# Side-chain changes in a minibinder for archaeal prefoldin subunit beta

The target is prefoldin subunit beta from Archaea.

Target sequence: MAGIPLPPKLQDRLTQYEQIKSQLEVVLNQRVQLETLQRETESALNELKDLEEGSKVYKGAGSLLIEVKDPVKLKEELKEELESLQVRITSLKKQEETLRKKMEELAQWINQEIARLSGGDEGS

Starting binder sequence: SEVTEEQILELMDYIEYLIELLADDDDDDDELFKKYFQAQNNLTQLEKQYNEQKKKKKKKKKKQ

Computed backbone of the complex, before any changes:
Amino acid sequence: MAGIPLPPKLQDRLTQYEQIKSQLEVVLNQRVQLETLQRETESALNELKDLEEGSKVYKGAGSLLIEVKDPVKLKEELKEELESLQVRITSLKKQEETLRKKMEELAQWINQEIARLSGGDEGS
Amino acid sequence: SEVTEEQILELMDYIEYLIELLADDDDDDDELFKKYFQAQNNLTQLEKQYNEQKKKKKKKKKKQ
């Protein structure tokens, strides 16, 4: 079908496009997983919102409920986790936006170059 | 050698720096993308090692 080797720059851009597409899928999956964890952490904090001293708190561990020895410390740990999650999610969203923009730019360049090599003089 | 949380955070900061450069740079992105992909591969490996270290430490504490 195509016995002629592609120009080196076109080969490089195709490789880069595939790398960016693959990385975008990884980053998107990470963001979705972290957003799920963010919602779960927010829900847990809401359950602990106005915890009174001496209140008993239980957490699920499979099919068991286990008493939390120090609910105030758990609340603090969840707040720290939520802050870390927000930073990571924001970073992943920036990566997604940038990768999508670069992928679109590469796709446009690649399509124009293929059209040029395939006889773009017929397509005018 | 053991992977620390600080090493992971430093690599994440570097990736953020590279992303900011990629977002602003319209030309000569090839070297930046190579650095970005290498940093991402390193981060994946460090996170995997870090999680495996945490699993091994939990198992050793149980056996004691």
């Amino acid at each position: 079908m195509a016995g002629i080797p592609l120009p080196p720059k076109l080969q490089d851009r195709l490789t880069q496009y595939e790398q960016i597409k693959s990385q975008l899928e990884v980053v998107l999956n990470q963001r979705v997983q972290l957003e799920t964890l963010q919602r779960e952490t927010e829900s847990a904090l809401n359950e602990l919102k106005d915890l009174e001293e001496g209140s008993k708190v239980y957490k699920g561990a499979g099919s068991l409920l286990i008493e939390v020895k120090d609910p105030v410390k758990l609340k603090e740990e969840l707040k720290e986790e939520l802050e870390s999650l927000q930073v990571r999610i924001t970073s992943l969203k920036k990566q997604e936006e940038t990768l999508r923009k670069k992928m679109e730019e590469l796709a446009q360049w690649i399509n124009q170059e293929i059209a040029r090599l395939s006889g773009g003089d017929e397509g005018s | 050698s053991e992977v620390t949380e600080e090493q992971i955070l430093e690599l994440m900061d570097y990736i953020e720096y590279l992303i900011e450069l990629l977002a602003d740079d319209d030309d000569d992105d090839d070297e930046l993308f190579k650095k970005y992909f290498q940093a991402q591969n390193n981060l994946t490996q460090l996170e995997k090692q870090y999680n495996e270290q945490k699993k091994k430490k939990k198992k050793k504490k149980k056996k004691q």

All structures and binding outcomes described here are computed predictions, not measurements.

## I to F at position 19

When I changes to F at position 19, predicted binding goes down sharply. In the starting design, I19 on the binder's first helix rests against target Q95 and T98. The variant cannot be placed reliably, which suggests that an aromatic ring is too bulky here. The starting design remains the current lead.

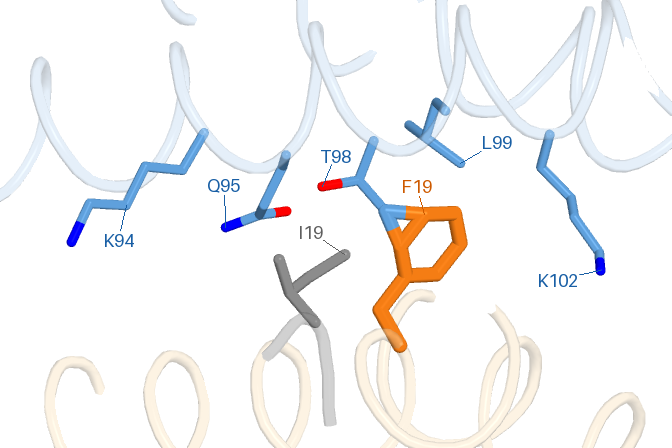
I to F at position 19, with the old side chain gray, the new one orange, and target K94, Q95, T98, L99 and K102 blue. Here and below, any dashes link polar atoms that lie close in one sampled model; only those that persist from model to model count as bonds in the text.

## D to E at position 29 and Q to N at position 40

With D to E at position 29 and Q to N at position 40, the predicted interface is better than that of the current lead. On the binder's second helix, the longer E29 keeps the salt bridge to target K102 and now also packs against it, despite approaching the like charge of target E105. The shorter N40 still touches target Q23, and its hydrogen bond moves there from target Q95.

Elsewhere, binder E20 gains a salt bridge to target K94, while binder D25 loses a backbone hydrogen bond to target K102. Either change could account for the improvement, and both are carried forward.

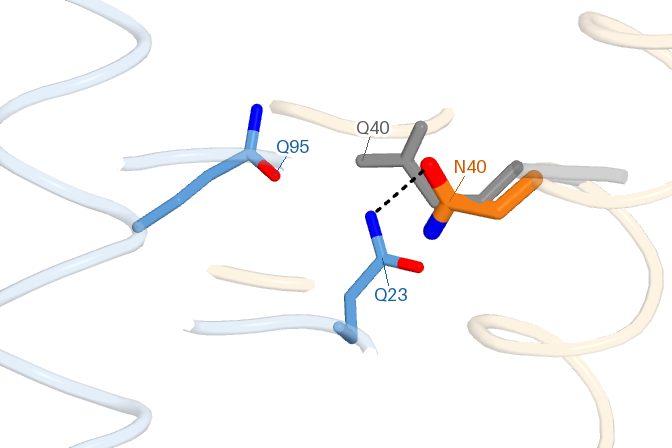
Q to N at position 40, with target Q23 and Q95.

## Y to E at position 36 and N to S at position 40

The predicted consequence of Y to E at position 36 and N to S at position 40 is greatly weakened binding. In the current lead, binder Y36 lies against target Q23 and L99 and hydrogen-bonds to target Q95, while binder N40 bonds to Q23. No dependable binding mode emerges, perhaps because a carboxylate suits the leucine poorly and serine has less reach. Neither change is kept.

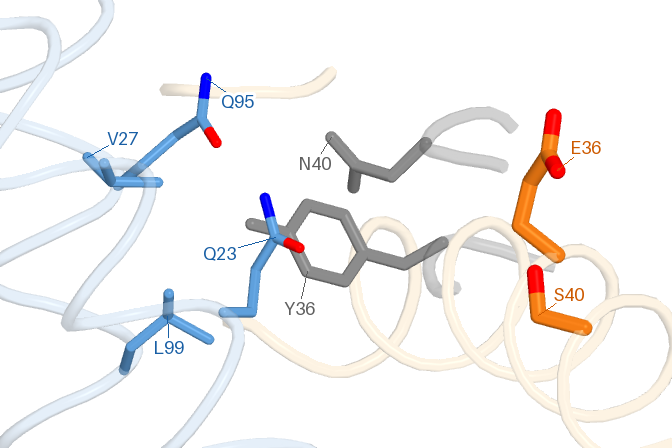
Y to E at position 36 and N to S at position 40, overlaid on the earlier pose, with target Q23, V27, Q95 and L99.

## M to Q at position 12

Under M to Q at position 12, the binder's computed affinity moves upward. Both side chains sit against target R88 from the first helix, so the contacts do not explain the gain. A polar amide may simply be a better neighbor for arginine. This variant becomes the current lead.

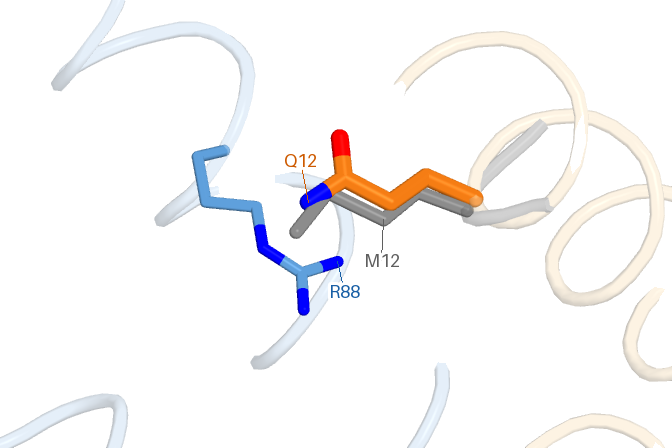
M to Q at position 12, with target R88.

## F to Y at position 33 and L to E at position 43

The binder with F to Y at position 33 and L to E at position 43 is predicted to fall far short of the current lead. Binder F33 nestles against target I20 and K102, whereas binder L43 only grazes target R88. The variant's placement is uncertain. Burying a new hydroxyl at position 33 could be costly, but the added charge may also matter. Both changes are dropped.

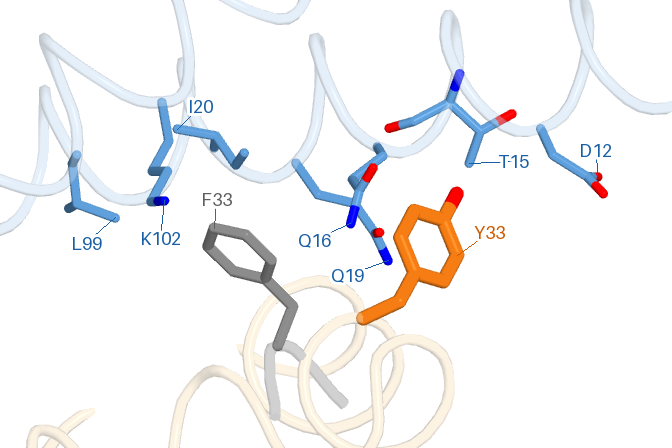
F to Y at position 33, overlaid on the earlier pose, with target residues including Q16, I20 and K102.

## E to D at position 20

With E to D at position 20, modelled binding comes out about equal to that of the current lead. Binder E20, on the first helix, by now only brushes target K94, and D20 forms a salt bridge with it. Surface ion pairs compete with water, which may explain why this one adds little. E20 is retained.

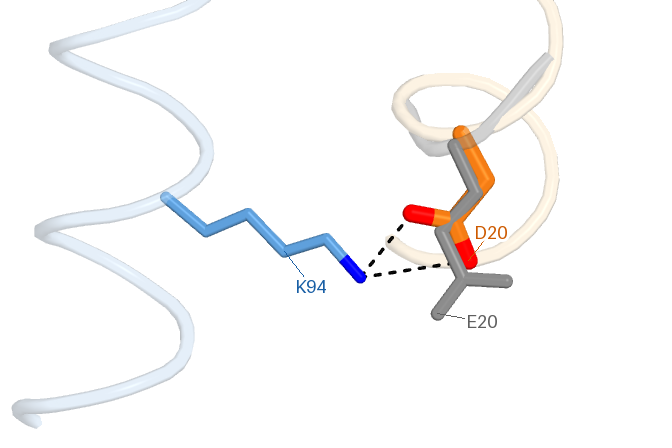
E to D at position 20, with target K94.

## E to D at position 16, D to G at position 25 and T to A at position 44

After E to D at position 16, D to G at position 25 and T to A at position 44, predicted binding goes up. Binder D16 keeps the hydrogen bond to target S91 but loses the packing against it. Loop position 25 stays marginal to target K102, and position 44 has no lasting target contact in either design.

The contacts leave the gain unexplained, although glycine may ease the turn and alanine may stabilize the second helix. All three changes enter the current lead.

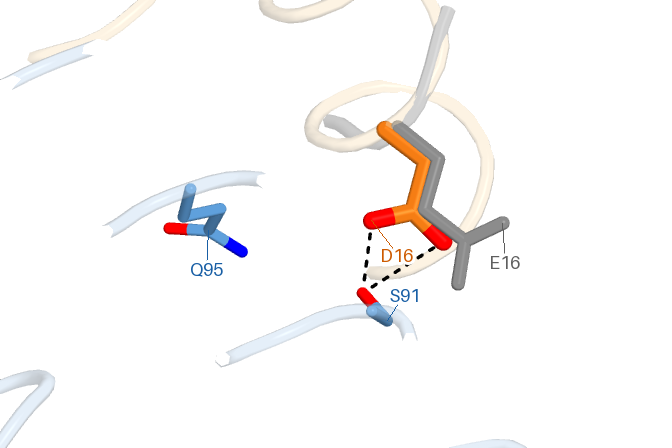
E to D at position 16, with target S91 and Q95.

## D to H at position 16 and F to H at position 37

For D to H at position 16 and F to H at position 37, the computed interface is much worse than that of the current lead. Binder D16 hydrogen-bonds to target S91, and binder F37 covers target Q19 and I20. With histidines in their place, no convincing complex forms. The more polar imidazole may cover isoleucine poorly, though either change could be responsible. Neither is retained.

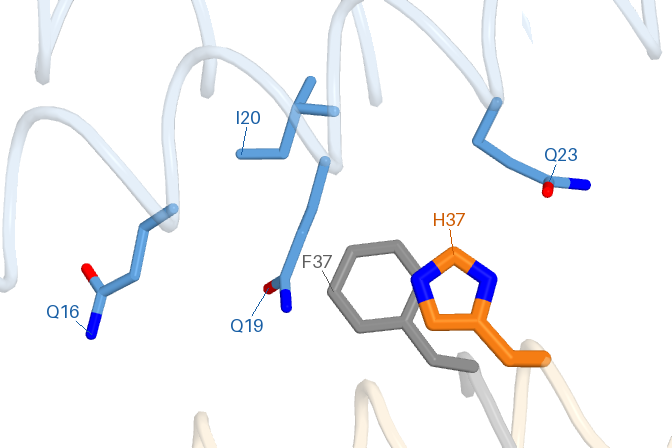
F to H at position 37, with target Q16, Q19, I20 and Q23.

## I to N at position 15, I to Q at position 19 and E to Q at position 29

The expected result of I to N at position 15, I to Q at position 19 and E to Q at position 29 is much weaker binding. Binder I15 scarcely reaches target Q95, but binder I19 spans target K94, Q95 and T98, and binder E29 pairs with target K102. Removing two hydrophobic side chains and a charge together plausibly explains why the variant has no reliable placement. The current lead stands.

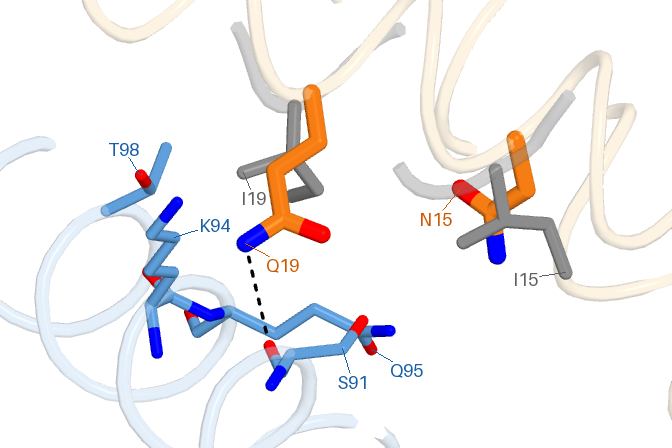
I to Q at position 19 and I to N at position 15, with target S91, K94, Q95 and T98.

## F to Q at position 37

Under F to Q at position 37, predicted affinity moves steeply downward. Binder Q37 gains a hydrogen bond to target Q23 but gives up the ring's packing against target Q19 and I20. Binder F33 and Y36 pick up contacts, while binder Q12, I19 and E29 lose packing against target R88, K94 and K102, respectively.

This lone change suggests that a hydrogen bond does not make up for nonpolar coverage here. F37 stays.

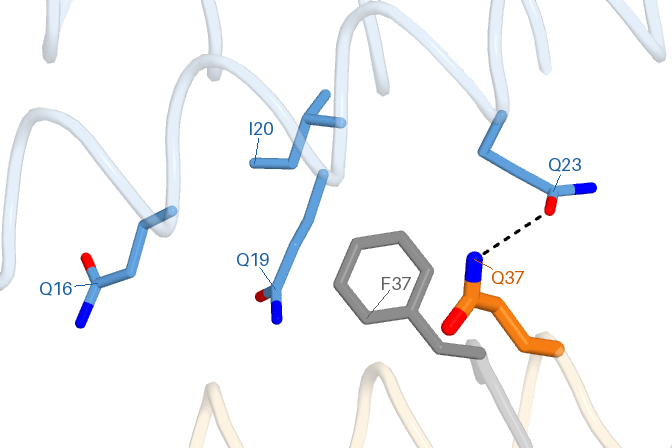
F to Q at position 37, with target Q16, Q19, I20 and Q23.

## Y to F at position 36 and L to M at position 43

The binder with Y to F at position 36 and L to M at position 43 is predicted to underperform the current lead by a wide margin. Binder F36 still lies against target Q23 and L99 but lacks the hydroxyl that bonds to target Q95. Binder M43 loses the leucine's faint contact with target R88. The missing hydrogen bond is the likelier cause, although it is not tested alone. Both changes are discarded.

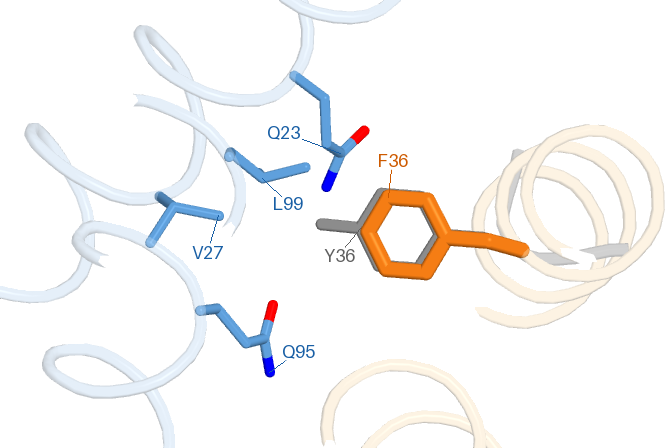
Y to F at position 36, with target Q23, V27, Q95 and L99.

## I to T at position 19 and L to E at position 22

With I to T at position 19 and L to E at position 22, computed binding comes out far weaker than for the current lead. Binder T19 keeps target T98 but loses K94 and Q95. Binder E22 makes no lasting contact, so the backbone hydrogen bond to target K102 disappears.

The binder shifts: its Q12 moves from target R88 to S91, its D16 moves from target S91 to K94, and its E5 bonds to target S84. Reduced hydrophobic anchoring may let the first helix slide. The current lead is unchanged.

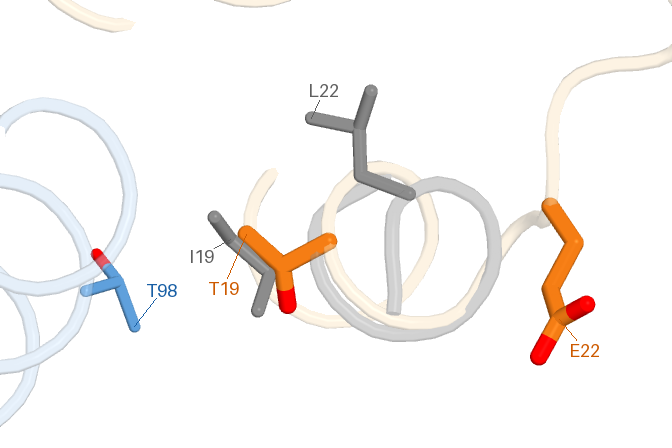
I to T at position 19 and L to E at position 22, with the old binder overlaid on the new pose beside target T98.

## I to V at position 19, L to V at position 22 and E to L at position 47

Following I to V at position 19, L to V at position 22 and E to L at position 47, modelled binding goes down. Binder V19 holds target Q95 and T98 but no longer reaches K94. Binder V22 trades the backbone hydrogen bond to target K102 for packing against T98. Position 47 has no persistent contact in either design. Side-chain length may therefore matter alongside hydrophobicity. None of the changes is kept.

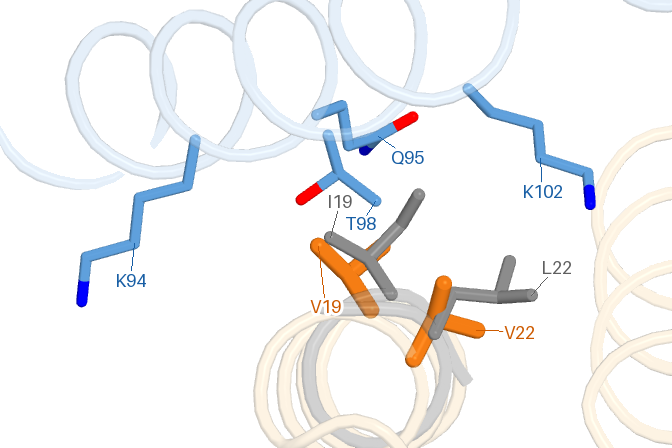
I to V at position 19 and L to V at position 22, with target K94, Q95, T98 and K102.

## F to W at position 33, Y to N at position 36 and L to D at position 43

For F to W at position 33, Y to N at position 36 and L to D at position 43, the predicted interface is far poorer than that of the current lead. No well-defined complex emerges. Tryptophan may crowd the site that binder F33 fills among target Q16, I20 and K102, and asparagine probably cannot span target Q23, Q95 and L99 as tyrosine does. Aspartate, replacing a leucine marginal to target R88, also tends to destabilize helices. The variant is set aside.

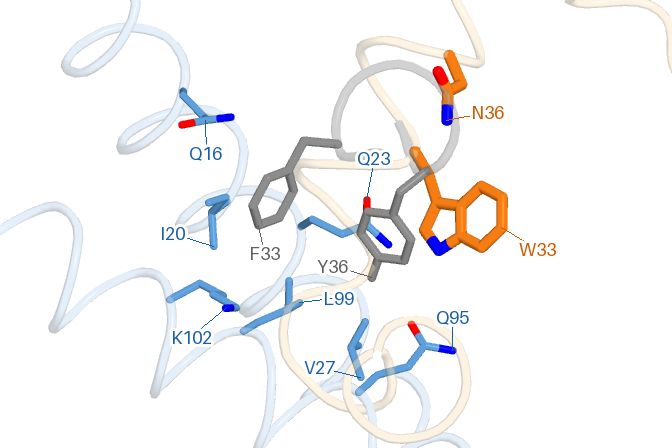
F to W at position 33 and Y to N at position 36, overlaid on the earlier pose, with target residues including I20, Q23, Q95 and K102.

## Q to T at position 12

The predicted effect of Q to T at position 12 is weakened binding. Binder Q12 rests against target R88, whereas the shorter T12 only skims R88 and S91. New packing of binder Y36 against target Q95 and a salt bridge from binder E47 to R88 do not compensate. Together with the methionine result, this suggests that both reach and polarity count. Q12 stays.

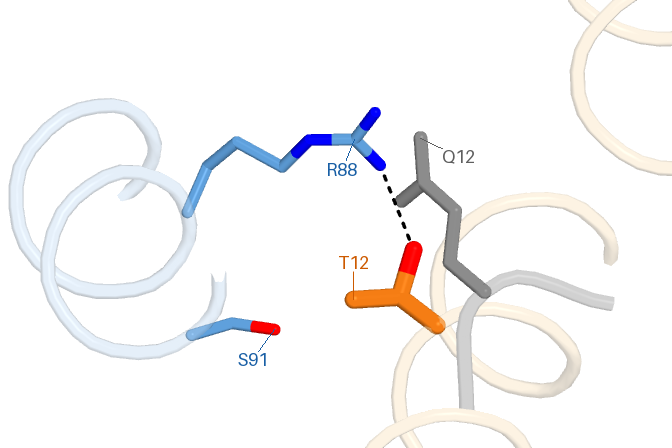
Q to T at position 12, with target R88 and S91.

## Y to L at position 36 and N to Q at position 40

Under Y to L at position 36 and N to Q at position 40, expected affinity drops sharply. The variant has no trustworthy placement. Leucine offers neither the ring that meets target Q23 and L99 nor the hydroxyl for target Q95. Binder Q40 may forfeit the hydrogen bond to Q23, but the starting design accommodates it, so position 36 is the stronger suspect. Neither change is adopted.

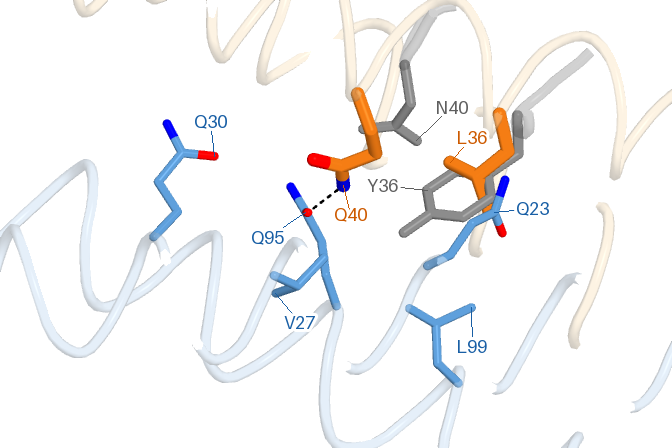
Y to L at position 36 and N to Q at position 40, with target Q23, V27, Q30, Q95 and L99.

## The final design and what the target favors

The best design combines M to Q at position 12, E to D at position 16, D to G at position 25, D to E at position 29, Q to N at position 40 and T to A at position 44. Its interface is modelled with confidence, and it is predicted to bind far better than the starting design.

Final binder sequence: SEVTEEQILELQDYIDYLIELLADGDDDEDELFKKYFQANNNLAQLEKQYNEQKKKKKKKKKKQ

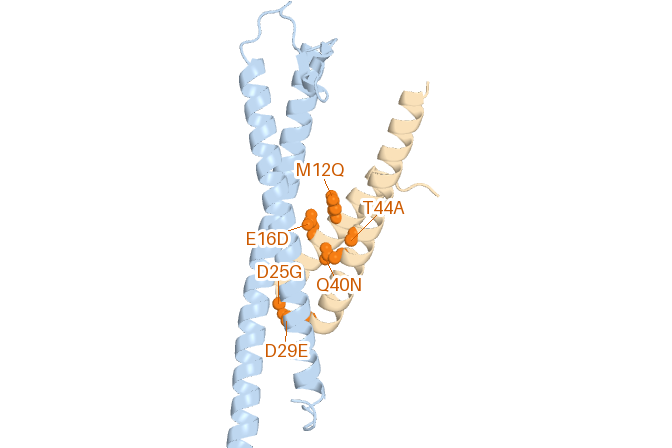
The final complex, with the target pale blue, the binder pale orange and side chains that differ from the start as orange spheres.

The predictions favor a core of binder I19, F33, Y36 and F37. Single changes support isoleucine at position 19, against target K94, Q95 and T98, and phenylalanine at position 37, over target Q19 and I20. Combined changes suggest keeping phenylalanine at position 33, leucine at position 22, and tyrosine at position 36 for its hydrogen bond to target Q95.

Around this core, the favored binder is polar: Q12 meets target R88, D16 bonds to target S91, N40 bonds to target Q23, and E29 and D30 pair with target K102 and R13. Of these, only Q12 is tested alone, and D30 is never varied. The predictions argue against enlarging, shortening or adding polarity to the core side chains, and against assuming that an extra salt bridge or hydrogen bond will improve binding.